Student: Which surface of the target, a DUF4258 domain-containing protein from Alphaproteobacteria, does this 72-residue minibinder cover?

The target sequence is MREPERRIIEMRLEREKLERRIHELADVGEVAFGSHAIERMEERGISDVQVLRALKTGEIRGDVTPGDRPAEWKCKIVEKMRGMREIGVVTIVIRNKRLFIKTVEWEDLK

The starting binder is MRVREVLIEGSEGKKELSVSLLMDDEVKDLDAYALGVSEDMVKLRRVKDGIVYITQISKVLEVSLDGRVVEQ

A model of the two together, with the target as the first chain:
């Protein structure tokens, strides 16, 4: 029977592994932006440079959930900016090989 | 002629390109416009659905402009 402490450690390690993979994929240019994400970026004054920076250095906040298809994982990457601004990028990790950006938001305005 | 030069030509001329991208260890063929080309990166907007790909130029295995085909 697994101990609760071991389960918490394993969950944290899996999250850290996914986060590191997101950083790697952003660095090598395995990123696609959905049309909804593009619309939100335009509406909210968020540039693709800011989104890429958040993907490269940000951290997963909140739950990691399954995507719509097998081997897809949905999460939000958050990057702290100057002042109290935080950018949130809702991301699908596809087969651990590429990123699809679902939407982008200012986390501090929620 | 190099892939990067064709991408730049297509971008400046606002011409539709046919592109073969290496993704997920598979080759994906798509029709796209090049929205921007840097030293090592390209931004592509896919014609059929407007998805924007930001990827390395080295991942563009082949590009075609006006019937002229160039490979890496």
């Amino acid at each position: 029977m697994r101990e609760p402490e071991r389960r918490i450690i394993e969950m944290r390690l899996e999250r850290e592994k996914l986060e590191r993979r997101i950083h790697e994929l952003a660095d090598v240019g395995e990123v696609a932006f959905g049309s909804h994400a593009i619309e939100r970026m335009e509406e909210r004054g968020i540039s693709d440079v800011q989104v890429l920076r958040a993907l490269k250095t940000g951290e997963i906040r909140g739950d990691v959930t399954p995507g719509d298809r097998p081997a897809e994982w949905k999460c939000k990457i958050v990057e702290k900016m100057r002042g109290m601004r935080e950018i949130g990028v809702v991301t699908i990790v596809i087969r651990n090989k590429r990123l699809f950006i679902k939407t982008v938001e200012w986390e501090d305005l929620k | 002629m190099r892939v990067r030069e064709v991408l730049i030509e297509g971008s400046e001329g606002k011409k539709e390109l046919s592109v073969s991208l290496l993704m997920d260890d598979e080759v994906k063929d798509l029709d796209a416009y090049a929205l921007g080309v840097s030293e090592d990166m390209v931004k592509l907007r896919r014609v059929k659905d407007g998805i924007v790909y930001i990827t390395q130029i080295s991942k563009v295995l082949e590009v075609s402009l006006d019937g002229r085909v160039v490979e890496q």

Tutor: It covers the target's strand from Glu30 to Phe33, the helix end and loop just before it, nearby Ile38, Asp48 and Leu52, and a basic patch of Arg95, Lys97 and Arg98. The binder's fourth strand pairs with that target strand. All structures and binding effects here are computed, so treat them as plausible guesses rather than measurements.

Student: Binder Leu22 grazes target Glu30, and binder Lys43 forms a salt bridge with target Asp48. Would you expect Leu22Arg/Lys43Phe to loosen the hold?

Tutor: Yes, the predicted hold is much looser, and no reliable pose emerges. Phenylalanine cannot supply the charge that paired with target Asp48, which may matter, though either change could be responsible. The starting design remains the parent sequence, our best so far.

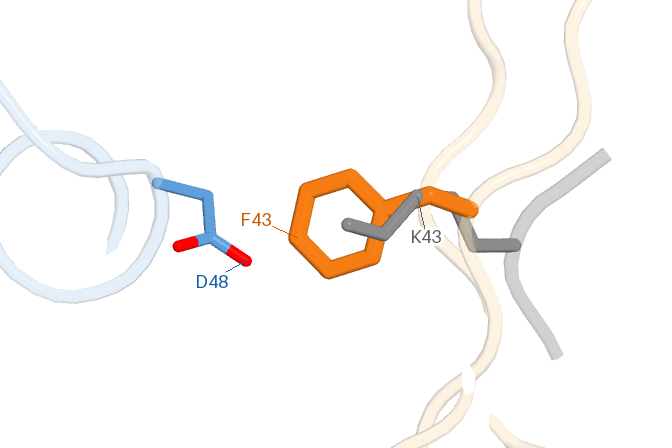
Lys43Phe beside target Asp48, with the old side chain gray, the new one orange and target residues blue. Throughout, dashed lines are the polar contacts of just the one model drawn; the discussion ignores those that don't recur across predictions.

Student: Binder Ile54 makes a backbone hydrogen bond with target Val31 and rests against target Phe33, Asp48 and Leu52. What follows from Lys43Asn/Ile54Thr, which also alters the lysine that bridges to Asp48?

Tutor: Greatly reduced binding is predicted, with the binder's placement uncertain. Asparagine is neutral, and threonine is smaller and more polar than isoleucine, so the variant probably gives up both a charge pair and hydrophobic packing.

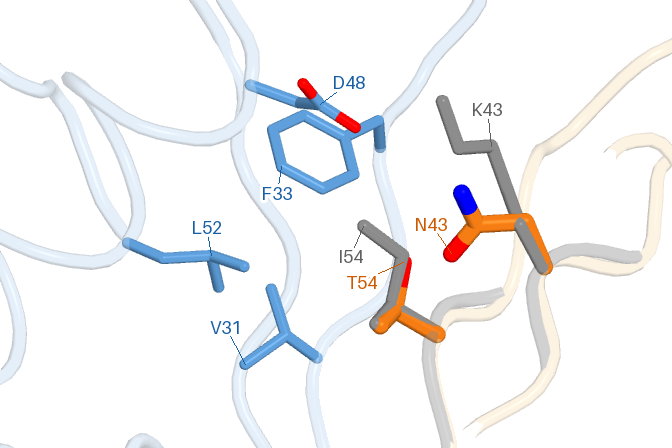
Ile54Thr/Lys43Asn laid onto the parent's pose, with target Val31, Phe33, Asp48 and Leu52.

Student: Binder Asp25 pairs with target Lys97, as Lys43 does with target Asp48. Is binding better after Asp25Tyr/Lys43Arg?

Tutor: No, it is predicted to be worse, and the pose is unreliable. Arginine keeps the positive charge, so either its different shape fits poorly or the loss of the acid at 25 is costly.

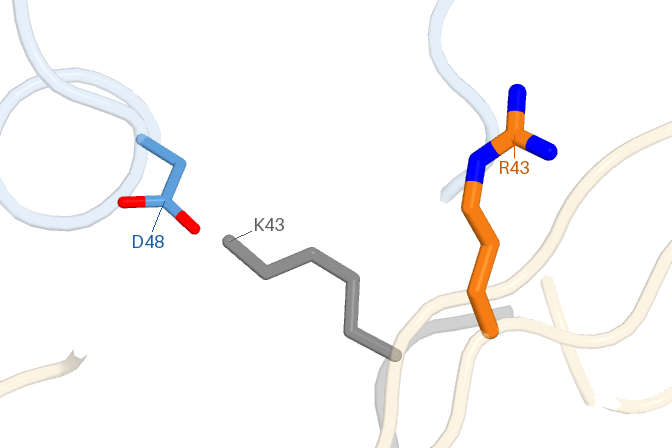
Lys43Arg laid onto the parent's pose, with target Asp48.

Student: Binder Val52 hydrogen-bonds backbone to backbone with target Phe33 and touches target Ile38. How does Val52Phe look?

Tutor: Poor: modelled binding deteriorates, leaving no dependable pose. Valine is compact and branched close to the backbone, which suits a strand. An aromatic ring may be too bulky where the two strands meet.

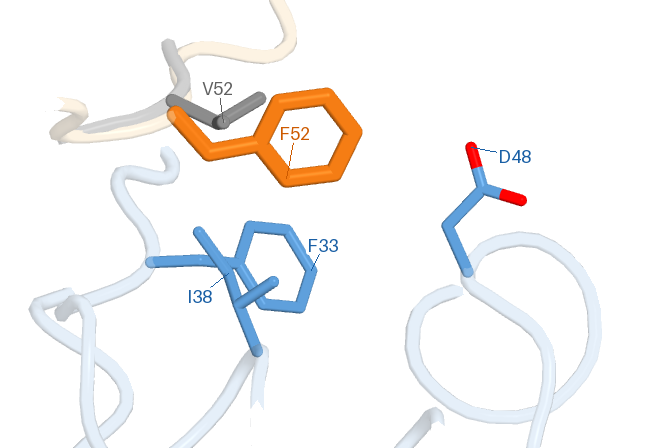
Val52Phe with target Phe33, Ile38 and Asp48.

Student: Binder Asp24 forms salt bridges with target Arg95 and Arg98 and lies against Lys97. Would Asp24Glu/Lys43Ala, which also replaces the partner of target Asp48, weaken the grip?

Tutor: Yes, sharply in the prediction, and the binder has no clear position. Glutamate keeps the charge with a longer reach, while alanine removes the lysine's charge altogether. I suspect the alanine, but these variants never change Lys43 alone.

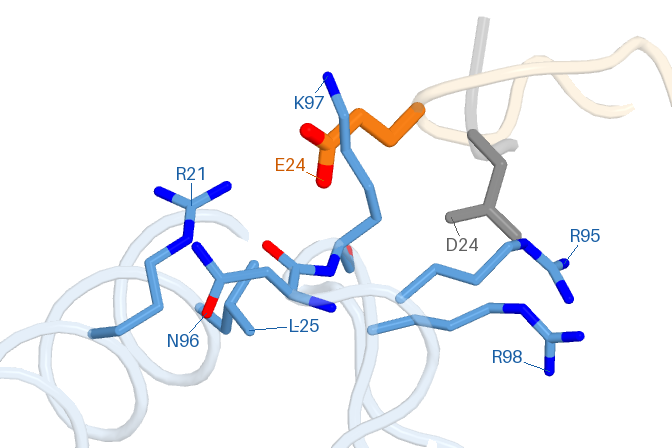
Asp24Glu laid onto the parent's pose, with target residues including Arg95, Lys97 and Arg98.

Student: Binder Met41 only brushes target Gly29, and Thr55 hydrogen-bonds to that glycine's backbone. Summarise the effect of Met41Arg/Thr55Ile.

Tutor: Enhanced binding is predicted, and this becomes the parent sequence. Arg41 hydrogen-bonds to the backbone of target Ala26, Asp27 and Gly29, while Ile55 lies against target Glu30. The end of a helix exposes carbonyl oxygens, which plausibly welcome arginine's positive charge and hydrogen-bond donors, though this pair cannot apportion the credit.

Elsewhere, binder Gln56 gains a hydrogen bond to the backbone of target Val28, and binder Asp24 comes near the like-charged target Glu30. Binder Asp24, Ile51 and Ile54 lose their packing against target Lys97, Phe100 and Asp48, respectively.

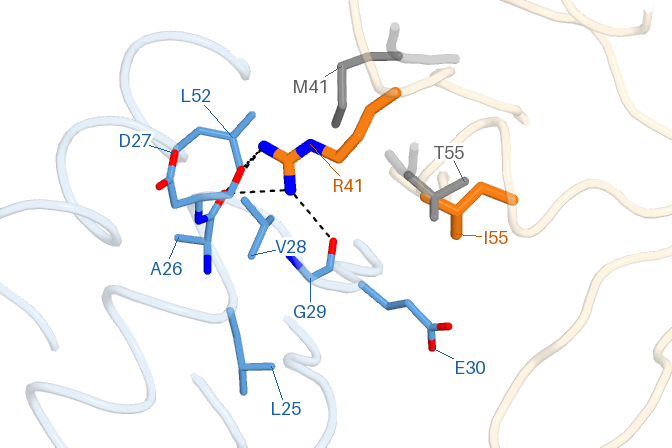
Met41Arg/Thr55Ile with target Leu25 through Glu30 and Leu52.

Student: Binder Ile54 still bonds to the backbone of target Val31 and nestles against target Phe33 and Leu52. Does Ile54His improve binding?

Tutor: No, predicted binding is far worse, with no trustworthy pose. A flat, polar ring probably suits those hydrophobic neighbours badly. The earlier threonine variant fits that reading, and here the change stands alone.

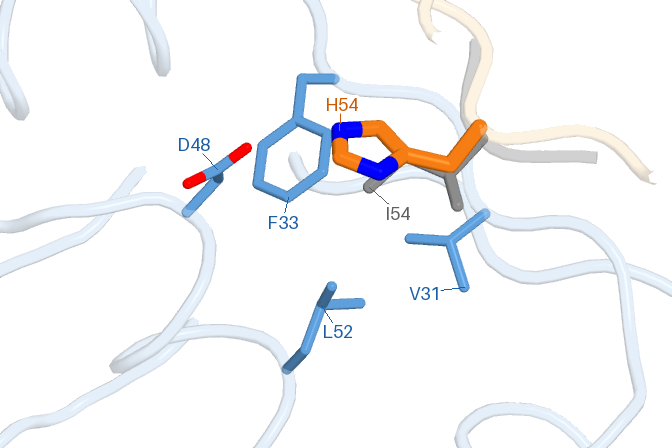
Ile54His with target Val31, Phe33, Asp48 and Leu52.

Student: Binder Arg41 has those backbone hydrogen bonds, and binder Asp49 just skims target Ser35. What is the outlook for Arg41Met/Asp49Glu?

Tutor: Poor, with a steep fall in predicted binding and an unsettled pose. Methionine's side chain cannot donate hydrogen bonds, which seems a likelier cause than lengthening a peripheral acid.

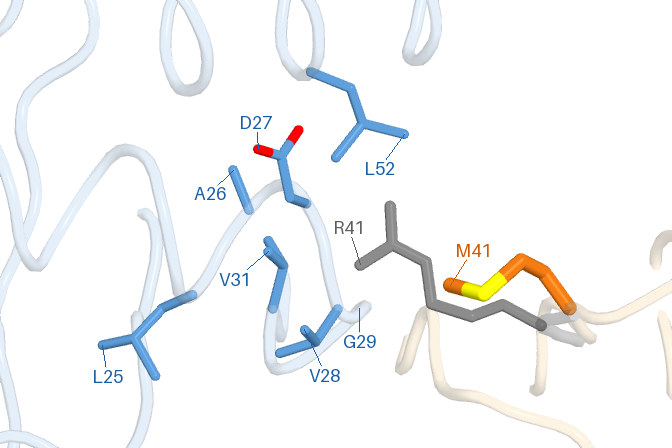
Arg41Met with target Leu25 through Gly29, Val31 and Leu52.

Student: Binder Val52 now rests on both target Phe33 and Ile38, and Arg41 holds the helix end. Should Arg41Tyr/Val52Asn loosen things?

Tutor: Yes, the computed hold is far weaker, and no convincing pose appears. Tyrosine's hydroxyl is probably a poor substitute for arginine's charged tip, and asparagine puts a polar group among hydrophobic ones. Either could account for it.

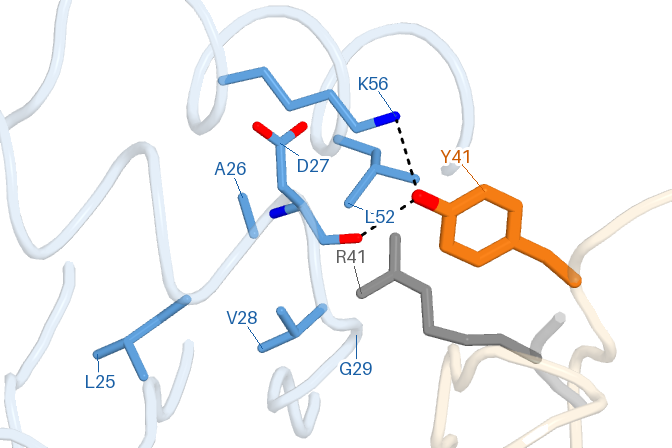
Arg41Tyr with target Leu25 through Gly29, Leu52 and Lys56.

Student: Binder Leu22 makes only glancing contact with target Glu30. What is the consequence of Leu22Tyr?

Tutor: Reduced binding, according to the prediction. Tyrosine grazes the same residue, and binder Asp24 no longer sits close to target Glu30, which if anything should ease repulsion. The contacts do not explain this loss.

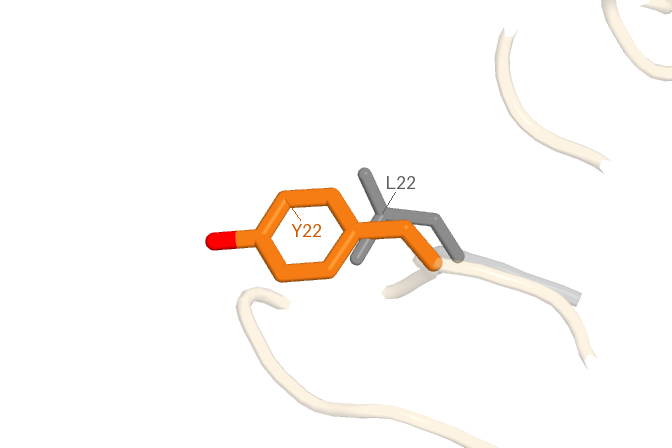
Leu22Tyr, with no target residue close enough to be drawn.

Student: Is binding better with Arg41Phe alone, replacing the side chain that bonds to target Ala26, Asp27 and Gly29?

Tutor: No, it is predicted to be much worse. The ring merely brushes target Asp27, Val28 and Gly29. Binder Ile55 loses its contact with target Glu30, and Gln56 its hydrogen bond to target Val28. Binder Lys59 regains a salt bridge with target Glu30 and Ile51 its contact with target Phe100, but these apparently cannot compensate. This single change shows how much the prediction depends on Arg41, probably through its hydrogen bonds.

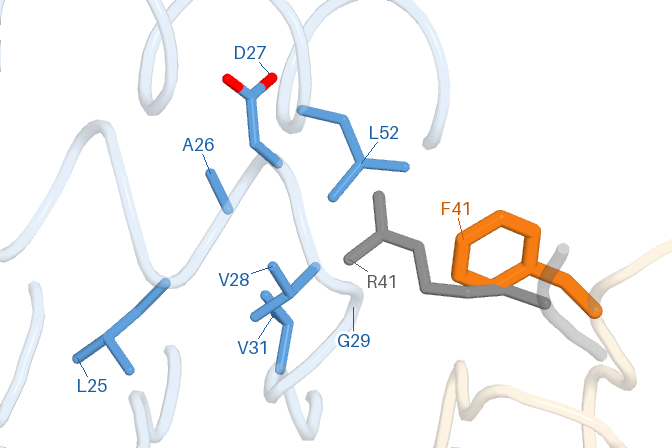
Arg41Phe with target Leu25 through Gly29, Val31 and Leu52.

Student: Binder Met23 now lightly touches target Glu30 and Arg98, while Arg41 bonds to the helix end. How does Met23Ile/Arg41Met look?

Tutor: Poor: modelled binding drops heavily. Ile23 keeps the same faint contacts, whereas Met41 only skims target Gly29. The missing hydrogen bonds at 41 are the likely cause.

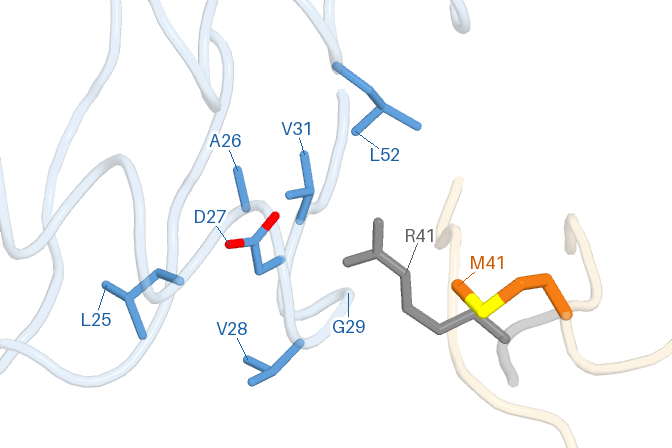
Arg41Met with target Leu25 through Gly29, Val31 and Leu52.

Student: Would you expect a looser hold from Arg41Tyr/Val52Ala, changing the arginine at the helix end and the valine against target Phe33 and Ile38?

Tutor: Yes, far looser in the prediction, with the pose in doubt. Alanine can still make backbone hydrogen bonds but offers less hydrophobic surface. Since Arg41 goes too, this says little about alanine itself.

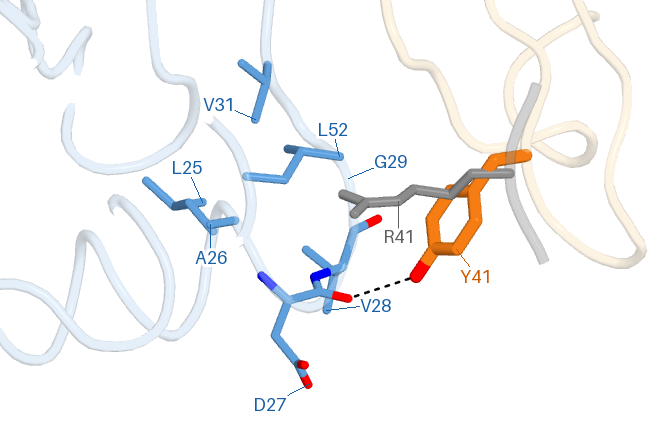
Arg41Tyr with target Leu25 through Gly29, Val31 and Leu52.

Student: Binder Gln56 hydrogen-bonds to the backbone of target Val28, and Lys59 is just within reach of target Glu30. Sum up Gln56Pro/Lys59Arg.

Tutor: Predicted binding is enhanced, so both changes enter the parent sequence. Pro56 settles against target Gly29, and Arg59 has no lasting target contact. Binder Arg41 adds a hydrogen bond to the backbone of target Leu25, and binder Asp24 is no longer near target Glu30. Proline may stiffen the strand's end in a shape that helps the arginine fit, but neither change is tested alone.

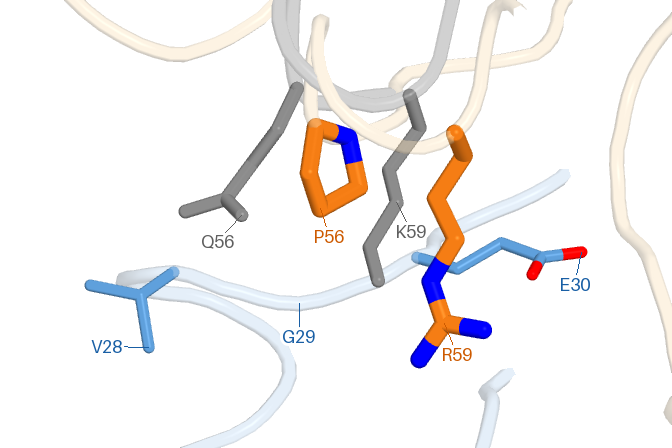
Gln56Pro/Lys59Arg with target Val28, Gly29 and Glu30.

Student: Binder Arg45 has no consistent target contact, and Asp49 grazes target Ser35. Is binding better after Arg45Asn/Asp49Leu?

Tutor: Not better; it is predicted to be about the same, so the parent sequence stays. Neither new side chain keeps in contact with the target, suggesting that these positions contribute little to the interface.

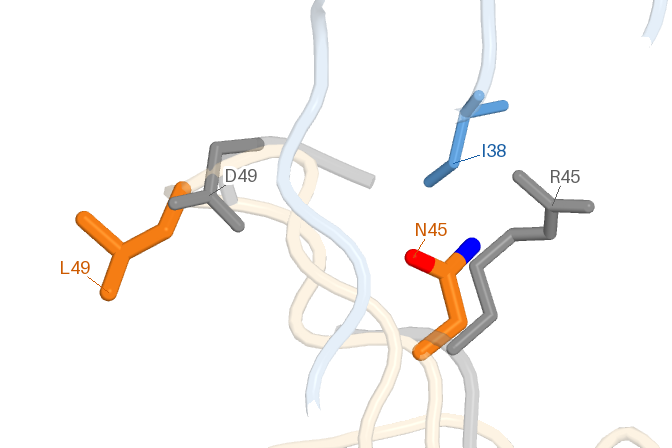
Asp49Leu/Arg45Asn with target Ile38.

Student: Binder Met23 still makes only light contact with target Glu30 and Arg98. How does Met23Arg look?

Tutor: Promising: predicted binding improves greatly, and the change is kept. Arg23 forms a salt bridge with target Glu30 and lies along target Arg98. The salt bridge presumably outweighs the repulsion between the arginines, perhaps helped by binder Asp24 pairing with Arg98. Neither methionine nor isoleucine could offer that charge.

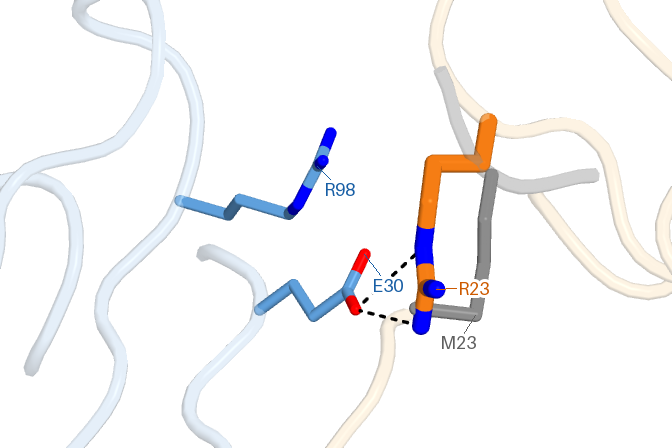
Met23Arg with target Glu30 and Arg98.

Student: Which design is best overall?

Tutor: That last one, carrying Met23Arg/Met41Arg/Thr55Ile/Gln56Pro/Lys59Arg. It is predicted to bind far better than the start, with a confidently modelled interface.

Its sequence is MRVREVLIEGSEGKKELSVSLLRDDEVKDLDAYALGVSEDRVKLRRVKDGIVYIIPISRVLEVSLDGRVVEQ

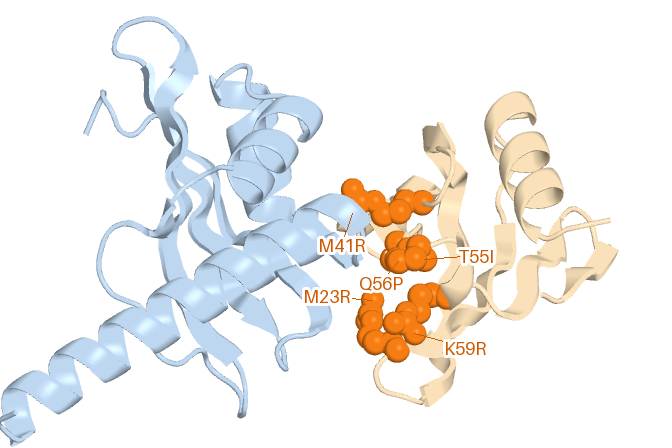
The whole final complex, with the target pale blue, the binder pale orange and side chains that differ from the start as orange spheres.

Student: So what does this target want from a binder?

Tutor: The predictions favor a strand paired with target Val31 and Phe33, with branched hydrophobic side chains at binder positions 52 and 54 covering target Phe33, Ile38 and Leu52. Binder Tyr53, Ile55 and Pro56 continue the contact along target Ala32, Glu30 and Gly29, though their separate contributions are unknown.

Around that strand, they favor arginine at 41 for the target backbone from Leu25 to Gly29, and arginine at 23 for target Glu30. Binder Lys43 opposite target Asp48, and Asp24 opposite target Arg95 and Arg98, look worth keeping, although the evidence comes only from paired changes.

They disfavor methionine or aromatic rings at 41, a bulky ring at 52, polar side chains at 54 and, for unclear reasons, tyrosine at 22.